# Substitutions in a minibinder for the ARAP2 PH domain

The target is a PH domain of human Arf-GAP with Rho-GAP domain, ANK repeat and PH domain-containing protein 2 (ARAP2). The site spans the domain's C-terminal helix and a neighbouring strand.

Target sequence: GSIKEGILKIKEEPSKILSGNKFQDRYFVLRDGFLFLYKDVKSSKHDKMFSLSSMKFYRGVKKKMKPPTSWGLTAYSEKHHWHLCCDSSRTQTEWMTSIFIAQH

Starting binder, 91 residues: QKKSKKEIKKEAKKEAKKALKKSKKKKKGKDDDDDDDDDFKSAADLIDDEDDVEVVMMLADFIQQLVDRGNSLKRILRLLKEFKEQVKKPQ

Folding the sequences together gives this model.
């Protein structure tokens, strides 16, 4: 079973796998040491799988990225930044906590 | 009317310490030294020393989740040190 799942707004910097320069909704599932990215909740296959052991996470998203919410977190892996925005401070805290616990 | 940031911070710190006490009580009589009291004081200091209300709320929620999952006080202290540093780093 998953530790956590939900819709987050995401932007890849620089753009490569995710087209466009705007934040987009994607479905995320955190389980088994990985963070999976799906197009939506109905998708059966992920578009990207992030190994938590190879990622660093930071609270917030820099203002230059024009995040759509104030409650973000940024992952760094393989020379790319993945900017994630939550809809509330509670959701931000829950994701940061769950990711941290899964990494340790 | 919203509670002030000072009141929210104080309440969050109080709830975090209450949760830490639950973790301390779950460890039944196995160790005969005062390490649990030192660990409690160290964890309480980590949250008491924080002035940013948003960080305090994150630390309190983090502690509560670890306590709810049955983690020992020693493990909570170790992870709290690392988590606090991570959430305070600028992007």
């Amino acid at each position: 079973g998953s530790i956590k799942e939900g819709i987050l707004k995401i932007k890849e910097e620089p753009s490569k796998i995710l087209s466009g320069n705007k934040f987009q909704d994607r479905y995320f599932v955190l389980r088994d040491g990985f963070l999976f990215l799906y197009k939506d909740v109905k998708s059966s296959k992920h578009d990207k799988m992030f190994s938590l052991s190879s990622m660093k996470f930071y609270r917030g998203v820099k203002k230059k990225m024009k995040p759509p919410t104030s409650w973000g977190l940024t992952a760094y892996s393989e020379k790319h930044h993945w900017h994630l925005c939550c809809d509330s401070s509670r959701t931000q805290t829950e994701w940061m906590t769950s990711i941290f616990i899964a990494q340790h | 009317q919203k509670k002030s940031k000072k009141e929210i911070k104080k309440e969050a710190k109080k709830e975090a310490k209450k949760a830490l006490k639950k973790s301390k009580k779950k460890k039944k009589g196995k160790d005969d030294d005062d390490d649990d009291d030192d660990d409690f004081k160290s964890a309480a200091d980590l949250i008491d020393d924080e002035d940013d209300v948003e960080v305090v709320m994150m630390l309190a929620d983090f502690i509560q989740q670890l306590v709810d999952r049955g983690n020992s006080l020693k493990r909570i202290l170790r992870l709290l040190k690392e988590f606090k540093e991570q959430v305070k780093k600028p992007q």

All structures and outcomes here come from computational prediction, and none is measured.

At the start, binder helices 3 and 4 cover target Thr93, Thr97, Phe100 and Ile101, while binder Glu54 and Val87 engage target Arg59 on the strand.

## Design 1: V55Q

Binder Val55, on helix 3, only grazes target Arg59. With glutamine in its place, the binder's hold is predicted to loosen slightly, so the starting design stays.

Gln55 hydrogen-bonds to Arg59, but binder Met58 and Gln91 give up some packing. The new bond may not repay the cost of ordering a longer, flexible side chain.

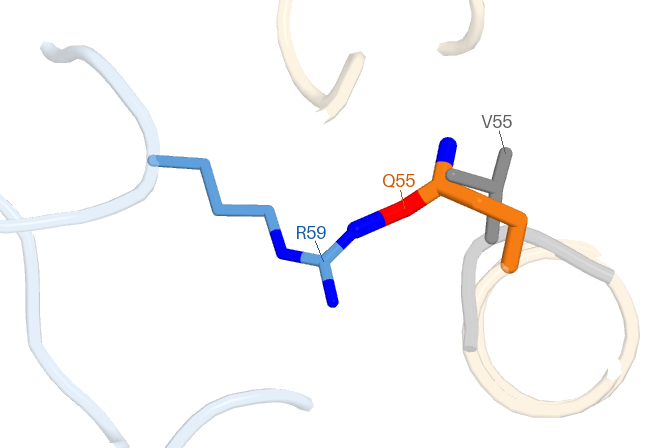
V55Q beside target Arg59, with the old side chain gray, the new one orange and the target blue. Here and below, any dashes link polar atoms that lie close in one sampled model; the text goes by what most predictions agree on, which may be fewer bonds.

## Design 2: Q86R

Binder Gln86, on helix 4, rests on target Phe100 and hydrogen-bonds to the backbone of target Phe57. Arginine leaves the modelled hold tighter than in the starting design and is carried forward.

Arg86 lies against target Lys56, Tyr58 and Phe100, and its backbone pairs with that of target Arg59. Its long chain and flat guanidinium group probably suit these aromatic surfaces.

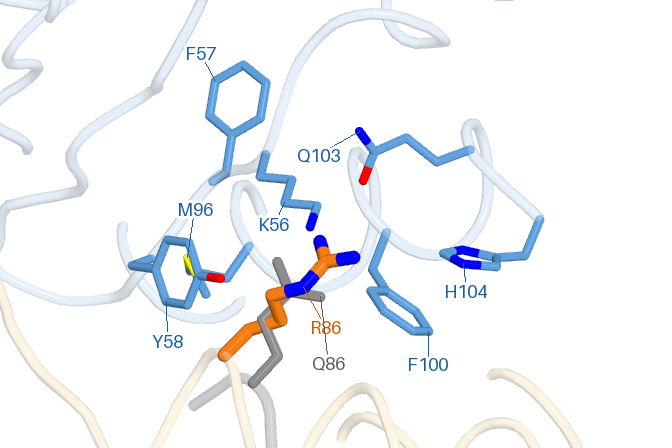
Q86R among target residues including Lys56, Phe57, Tyr58 and Phe100.

## Design 3: R69I

Binder Arg69, on helix 3, leans on target Ile101. Isoleucine is computed to reduce affinity greatly relative to the best design so far, and is dropped.

The binder can no longer be placed reliably, so contacts cannot explain the loss. A short, branched side chain may lack the reach or helix preference of arginine.

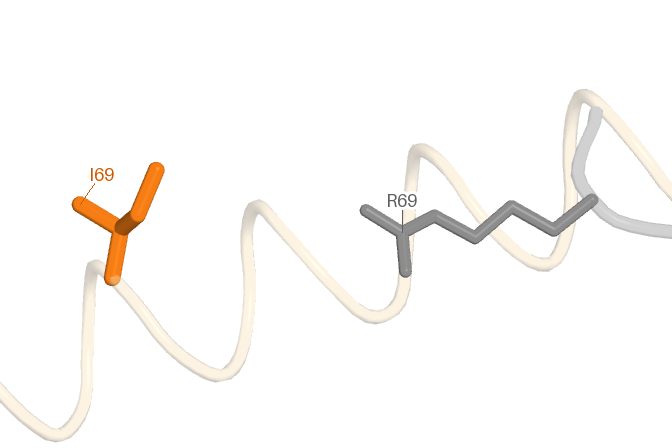
R69I, with the earlier binder superimposed on the new pose.

## Design 4: E82R/Q91N

Binder Glu82, on helix 4, touches target Phe100. The binder's terminal Gln91 contacts target Tyr58, Thr74 and Tyr76, with hydrogen bonds to Tyr76 and the Arg59 backbone. Modelled in the complex, the double variant appears to bind more weakly than the best design so far, and neither substitution is kept.

Arg82 adds a hydrogen bond to target His104, but Asn91 merely brushes target Lys62, and helix 3 contacts rearrange. Either substitution could be responsible.

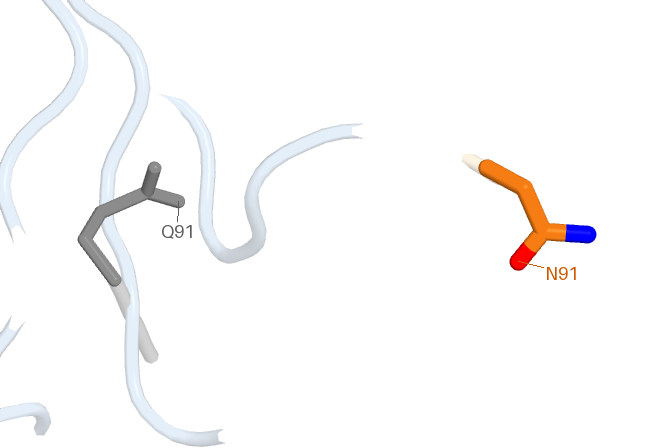
Q91N, with the earlier binder overlaid on the new pose.

## Design 5: E82Y

Binder Glu82, which sits against target Phe100, now changes alone. Against the best design so far, predicted binding is weaker, so glutamate stays.

Tyr82 reaches both Phe100 and target His104, yet binder Met58 loses target Arg59 and Gln92, and binder Phe62 loses target Thr97. Extra bulk on helix 4 may unsettle helix 3, a reading that also fits the Met58 losses in E82R/Q91N.

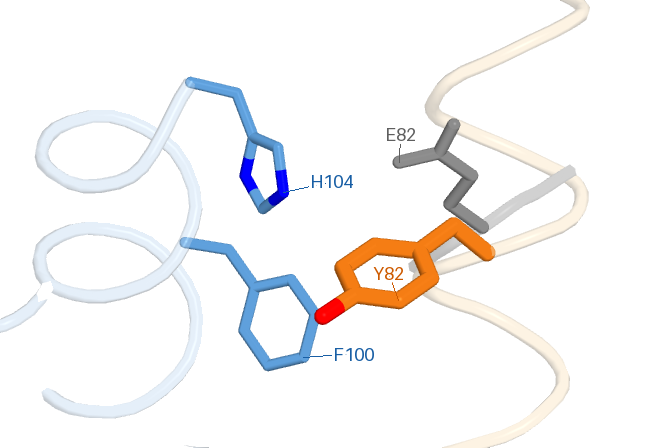
E82Y with target Phe100 and His104.

## Design 6: R69V/Q91W

Binder Arg69 covers target Ile101, while binder Gln91 meets target Tyr58, Arg59, Thr74 and Tyr76. Once both are replaced, the binder is expected to grip far more loosely than the best design so far, and the pair is discarded.

No dependable pose emerges. The resemblance to R69I points toward the loss of Arg69, although the tryptophan may also contribute.

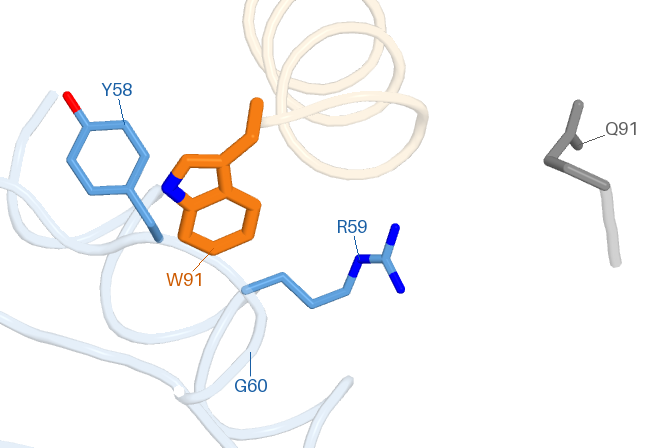
Q91W near target Tyr58, Arg59 and Gly60, with the earlier binder superimposed on the new pose.

## Design 7: V55T/Q65R

Both positions lie on binder helix 3, where Val55 skims target Arg59 and Gln65 contacts target Thr97. Provided both substitutions are present, the hold is predicted to tighten, and they join Q86R in the best design so far.

Thr55 hydrogen-bonds to Arg59. Arg65 keeps Thr97, extends to target Ile101 and hydrogen-bonds to target Ser98. These additions plausibly outweigh binder Gln91 losing target Tyr76, but neither substitution can be credited alone.

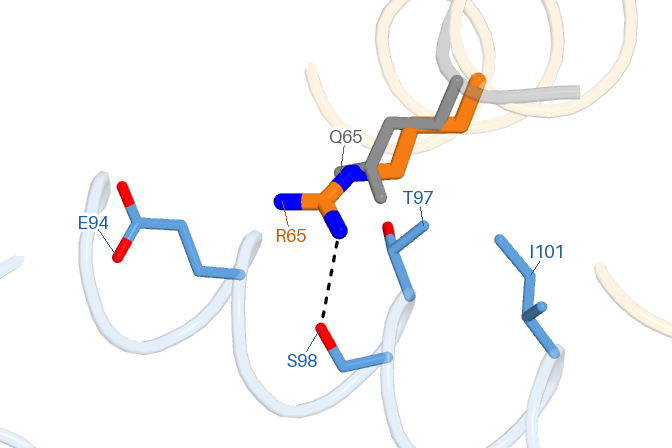
Q65R with target Glu94, Thr97, Ser98 and Ile101.

## Design 8: T55I

Binder Thr55 forms a hydrogen bond with target Arg59. Isoleucine leaves the computed hold about where it is in the best design so far, and threonine remains.

Ile55 replaces the bond with packing against Arg59, and binder Asp52 loses its salt bridge to that residue. A hydrogen bond from position 55 therefore seems dispensable.

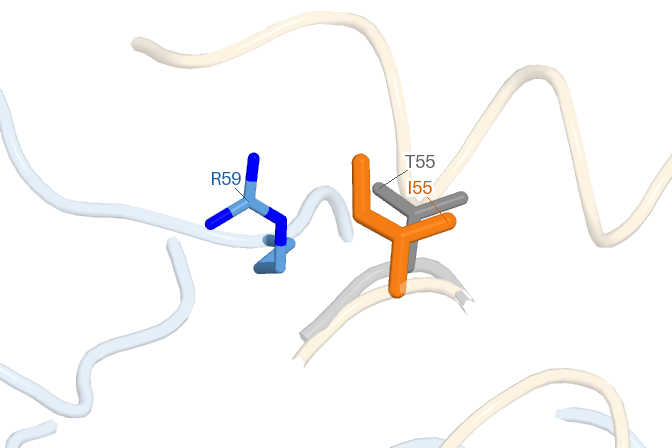
T55I next to target Arg59.

## Design 9: S23L

Binder Ser23, on helix 1, has no consistent contact with the target. Leucine is predicted to enhance affinity slightly over the best design so far and is carried forward.

Leu23 makes no lasting contact either. Elsewhere, binder Pro90 meets target Arg59, and binder Val87 takes over from Phe83 against target Met96. The contacts offer no direct explanation, though leucine's greater helix preference might help.

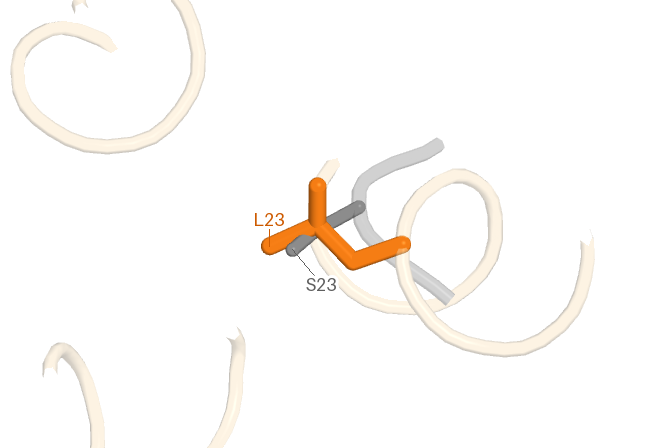
S23L on the binder.

## Design 10: V87A

Binder Val87, on helix 4, touches target Met96 and hydrogen-bonds through its backbone to target Arg59. In the modelled complex, the alanine variant seems to bind much like the best design so far, so valine stays.

Ala87 loses Met96 but preserves the backbone bond. Binder Met58 picks up Met96 and binder Asp61 forms a salt bridge with target Arg90, which may compensate.

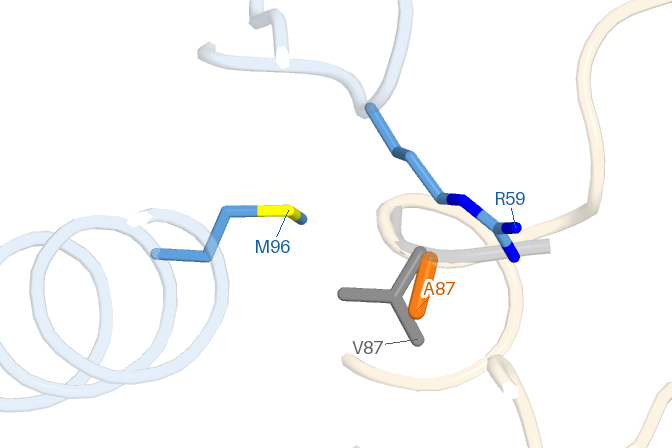
V87A with target Arg59 and Met96.

## Design 11: V87W

The same binder valine, with its links to target Met96 and Arg59, becomes tryptophan. Compared with the best design so far, computed binding is weaker, and the substitution is set aside.

Trp87 spreads over target Arg59, Gln92, Thr93 and Met96, but the backbone bond disappears, and binder Asp52, Thr55 and Met58 all lose interactions with Arg59. The large ring probably crowds a network that valine and alanine can accommodate.

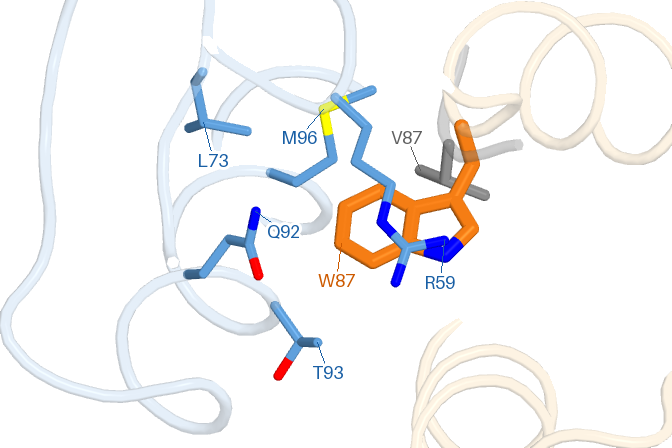
V87W among target Arg59, Leu73, Gln92, Thr93 and Met96.

## Design 12: R86E

Binder Arg86 lies across target Lys56, Tyr58 and Phe100. Once it becomes glutamate, the binder is expected to grip more loosely than the best design so far, so arginine is retained.

Glu86 keeps the backbone bond to target Arg59 but trades those neighbours for target Phe57 and Met96. No salt bridge to Lys56 appears. Since arginine outperforms both glutamine and glutamate, reach and aromatic packing probably matter more here than complementing the lysine's charge.

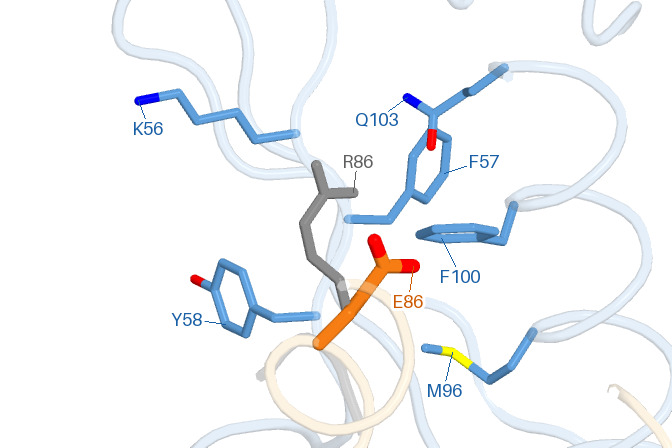
R86E among target residues including Lys56, Phe57, Tyr58, Met96 and Phe100.

## Design 13: L77N/P90I

Binder Leu77, on helix 4, has no regular target contact, while Pro90, in the binder's tail, rests on target Arg59. With both substitutions present, the hold is predicted to loosen relative to the best design so far, and neither is adopted.

Asn77 stays out of the interface, and Ile90 meets target Gly60, Val61 and Lys62. Binder helix 3 loses contacts with the target helix. Asparagine may destabilize helix 4, or removing proline may redirect the tail, but the two effects cannot be separated.

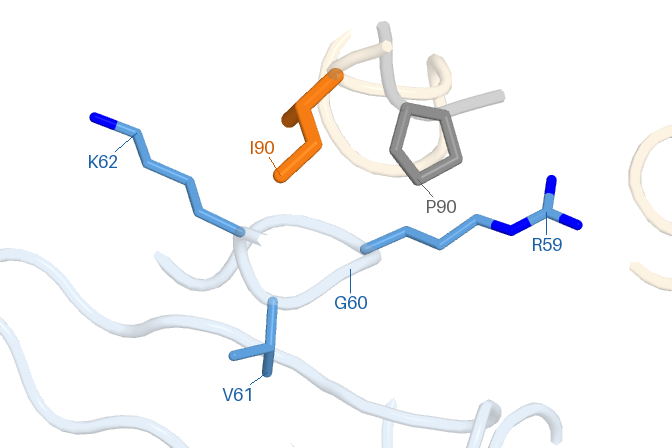
P90I alongside target Arg59, Gly60, Val61 and Lys62.

## Design 14: T55E

Binder Thr55, hydrogen-bonded to target Arg59, becomes glutamate. This leaves the modelled hold slightly looser than in the best design so far, so threonine stays.

Glu55 forms a salt bridge with Arg59, while binder Val87 loses target Met96. As with glutamine here, a longer, flexible side chain may cost more than its polar contact returns.

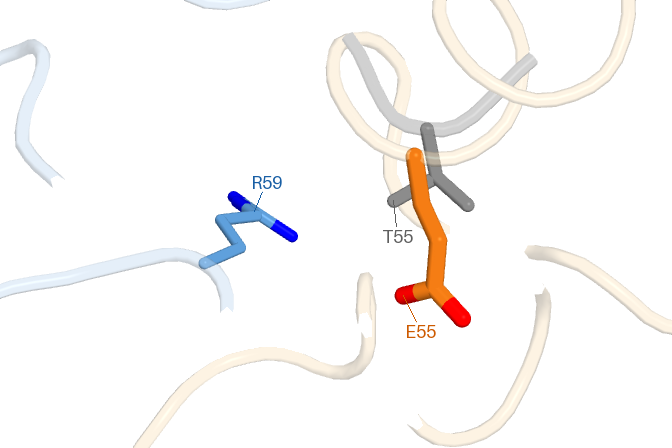
T55E beside target Arg59.

## The overall best design: S23L/V55T/Q65R/Q86R

With these four substitutions, the binder is predicted to bind far more strongly than the starting design, and its interface is modelled with confidence.

Final sequence: QKKSKKEIKKEAKKEAKKALKKLKKKKKGKDDDDDDDDDFKSAADLIDDEDDVETVMMLADFIQRLVDRGNSLKRILRLLKEFKERVKKPQ

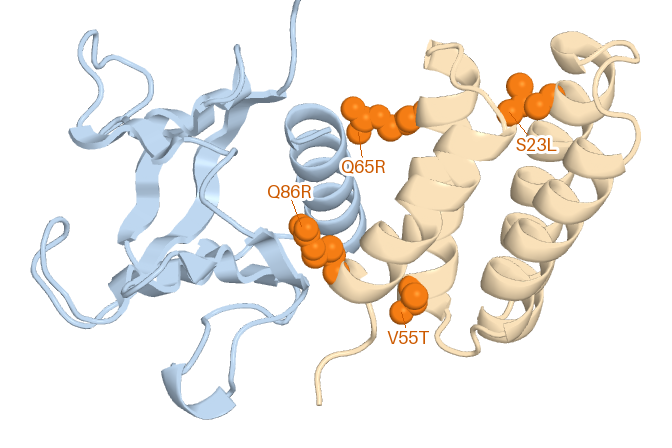
The final complex, with the target pale blue, the binder pale orange and the substituted side chains as orange spheres.

## What this target wants from a binder

The predictions favor hydrophobic cover for the target helix, supplied by binder Met58, Phe62, Leu66, Leu79 and Phe83 around target Thr93, Thr97, Phe100 and Ile101. These binder positions are never varied, so their role is inferred from contacts.

Around that patch, they favor arginine at binder position 86, reaching target Tyr58 and Phe100, and at position 69, over target Ile101. Binder Arg65 is supported only in combination with V55T, and Leu23 brings a slight, apparently indirect gain.

Near target Arg59, they favor compact binder side chains: threonine or isoleucine at 55, and valine or alanine at 87, with its backbone bond intact.

They disfavor short branched residues at binder position 69 most strongly, then tyrosine at 82, glutamate at 86 and tryptophan at 87, and mildly glutamine or glutamate at 55. Binder Leu77, Pro90 and Gln91 are reasonable to keep, though the evidence comes only from paired substitutions. A new local contact often comes with losses elsewhere, so each substitution is best judged across the whole interface.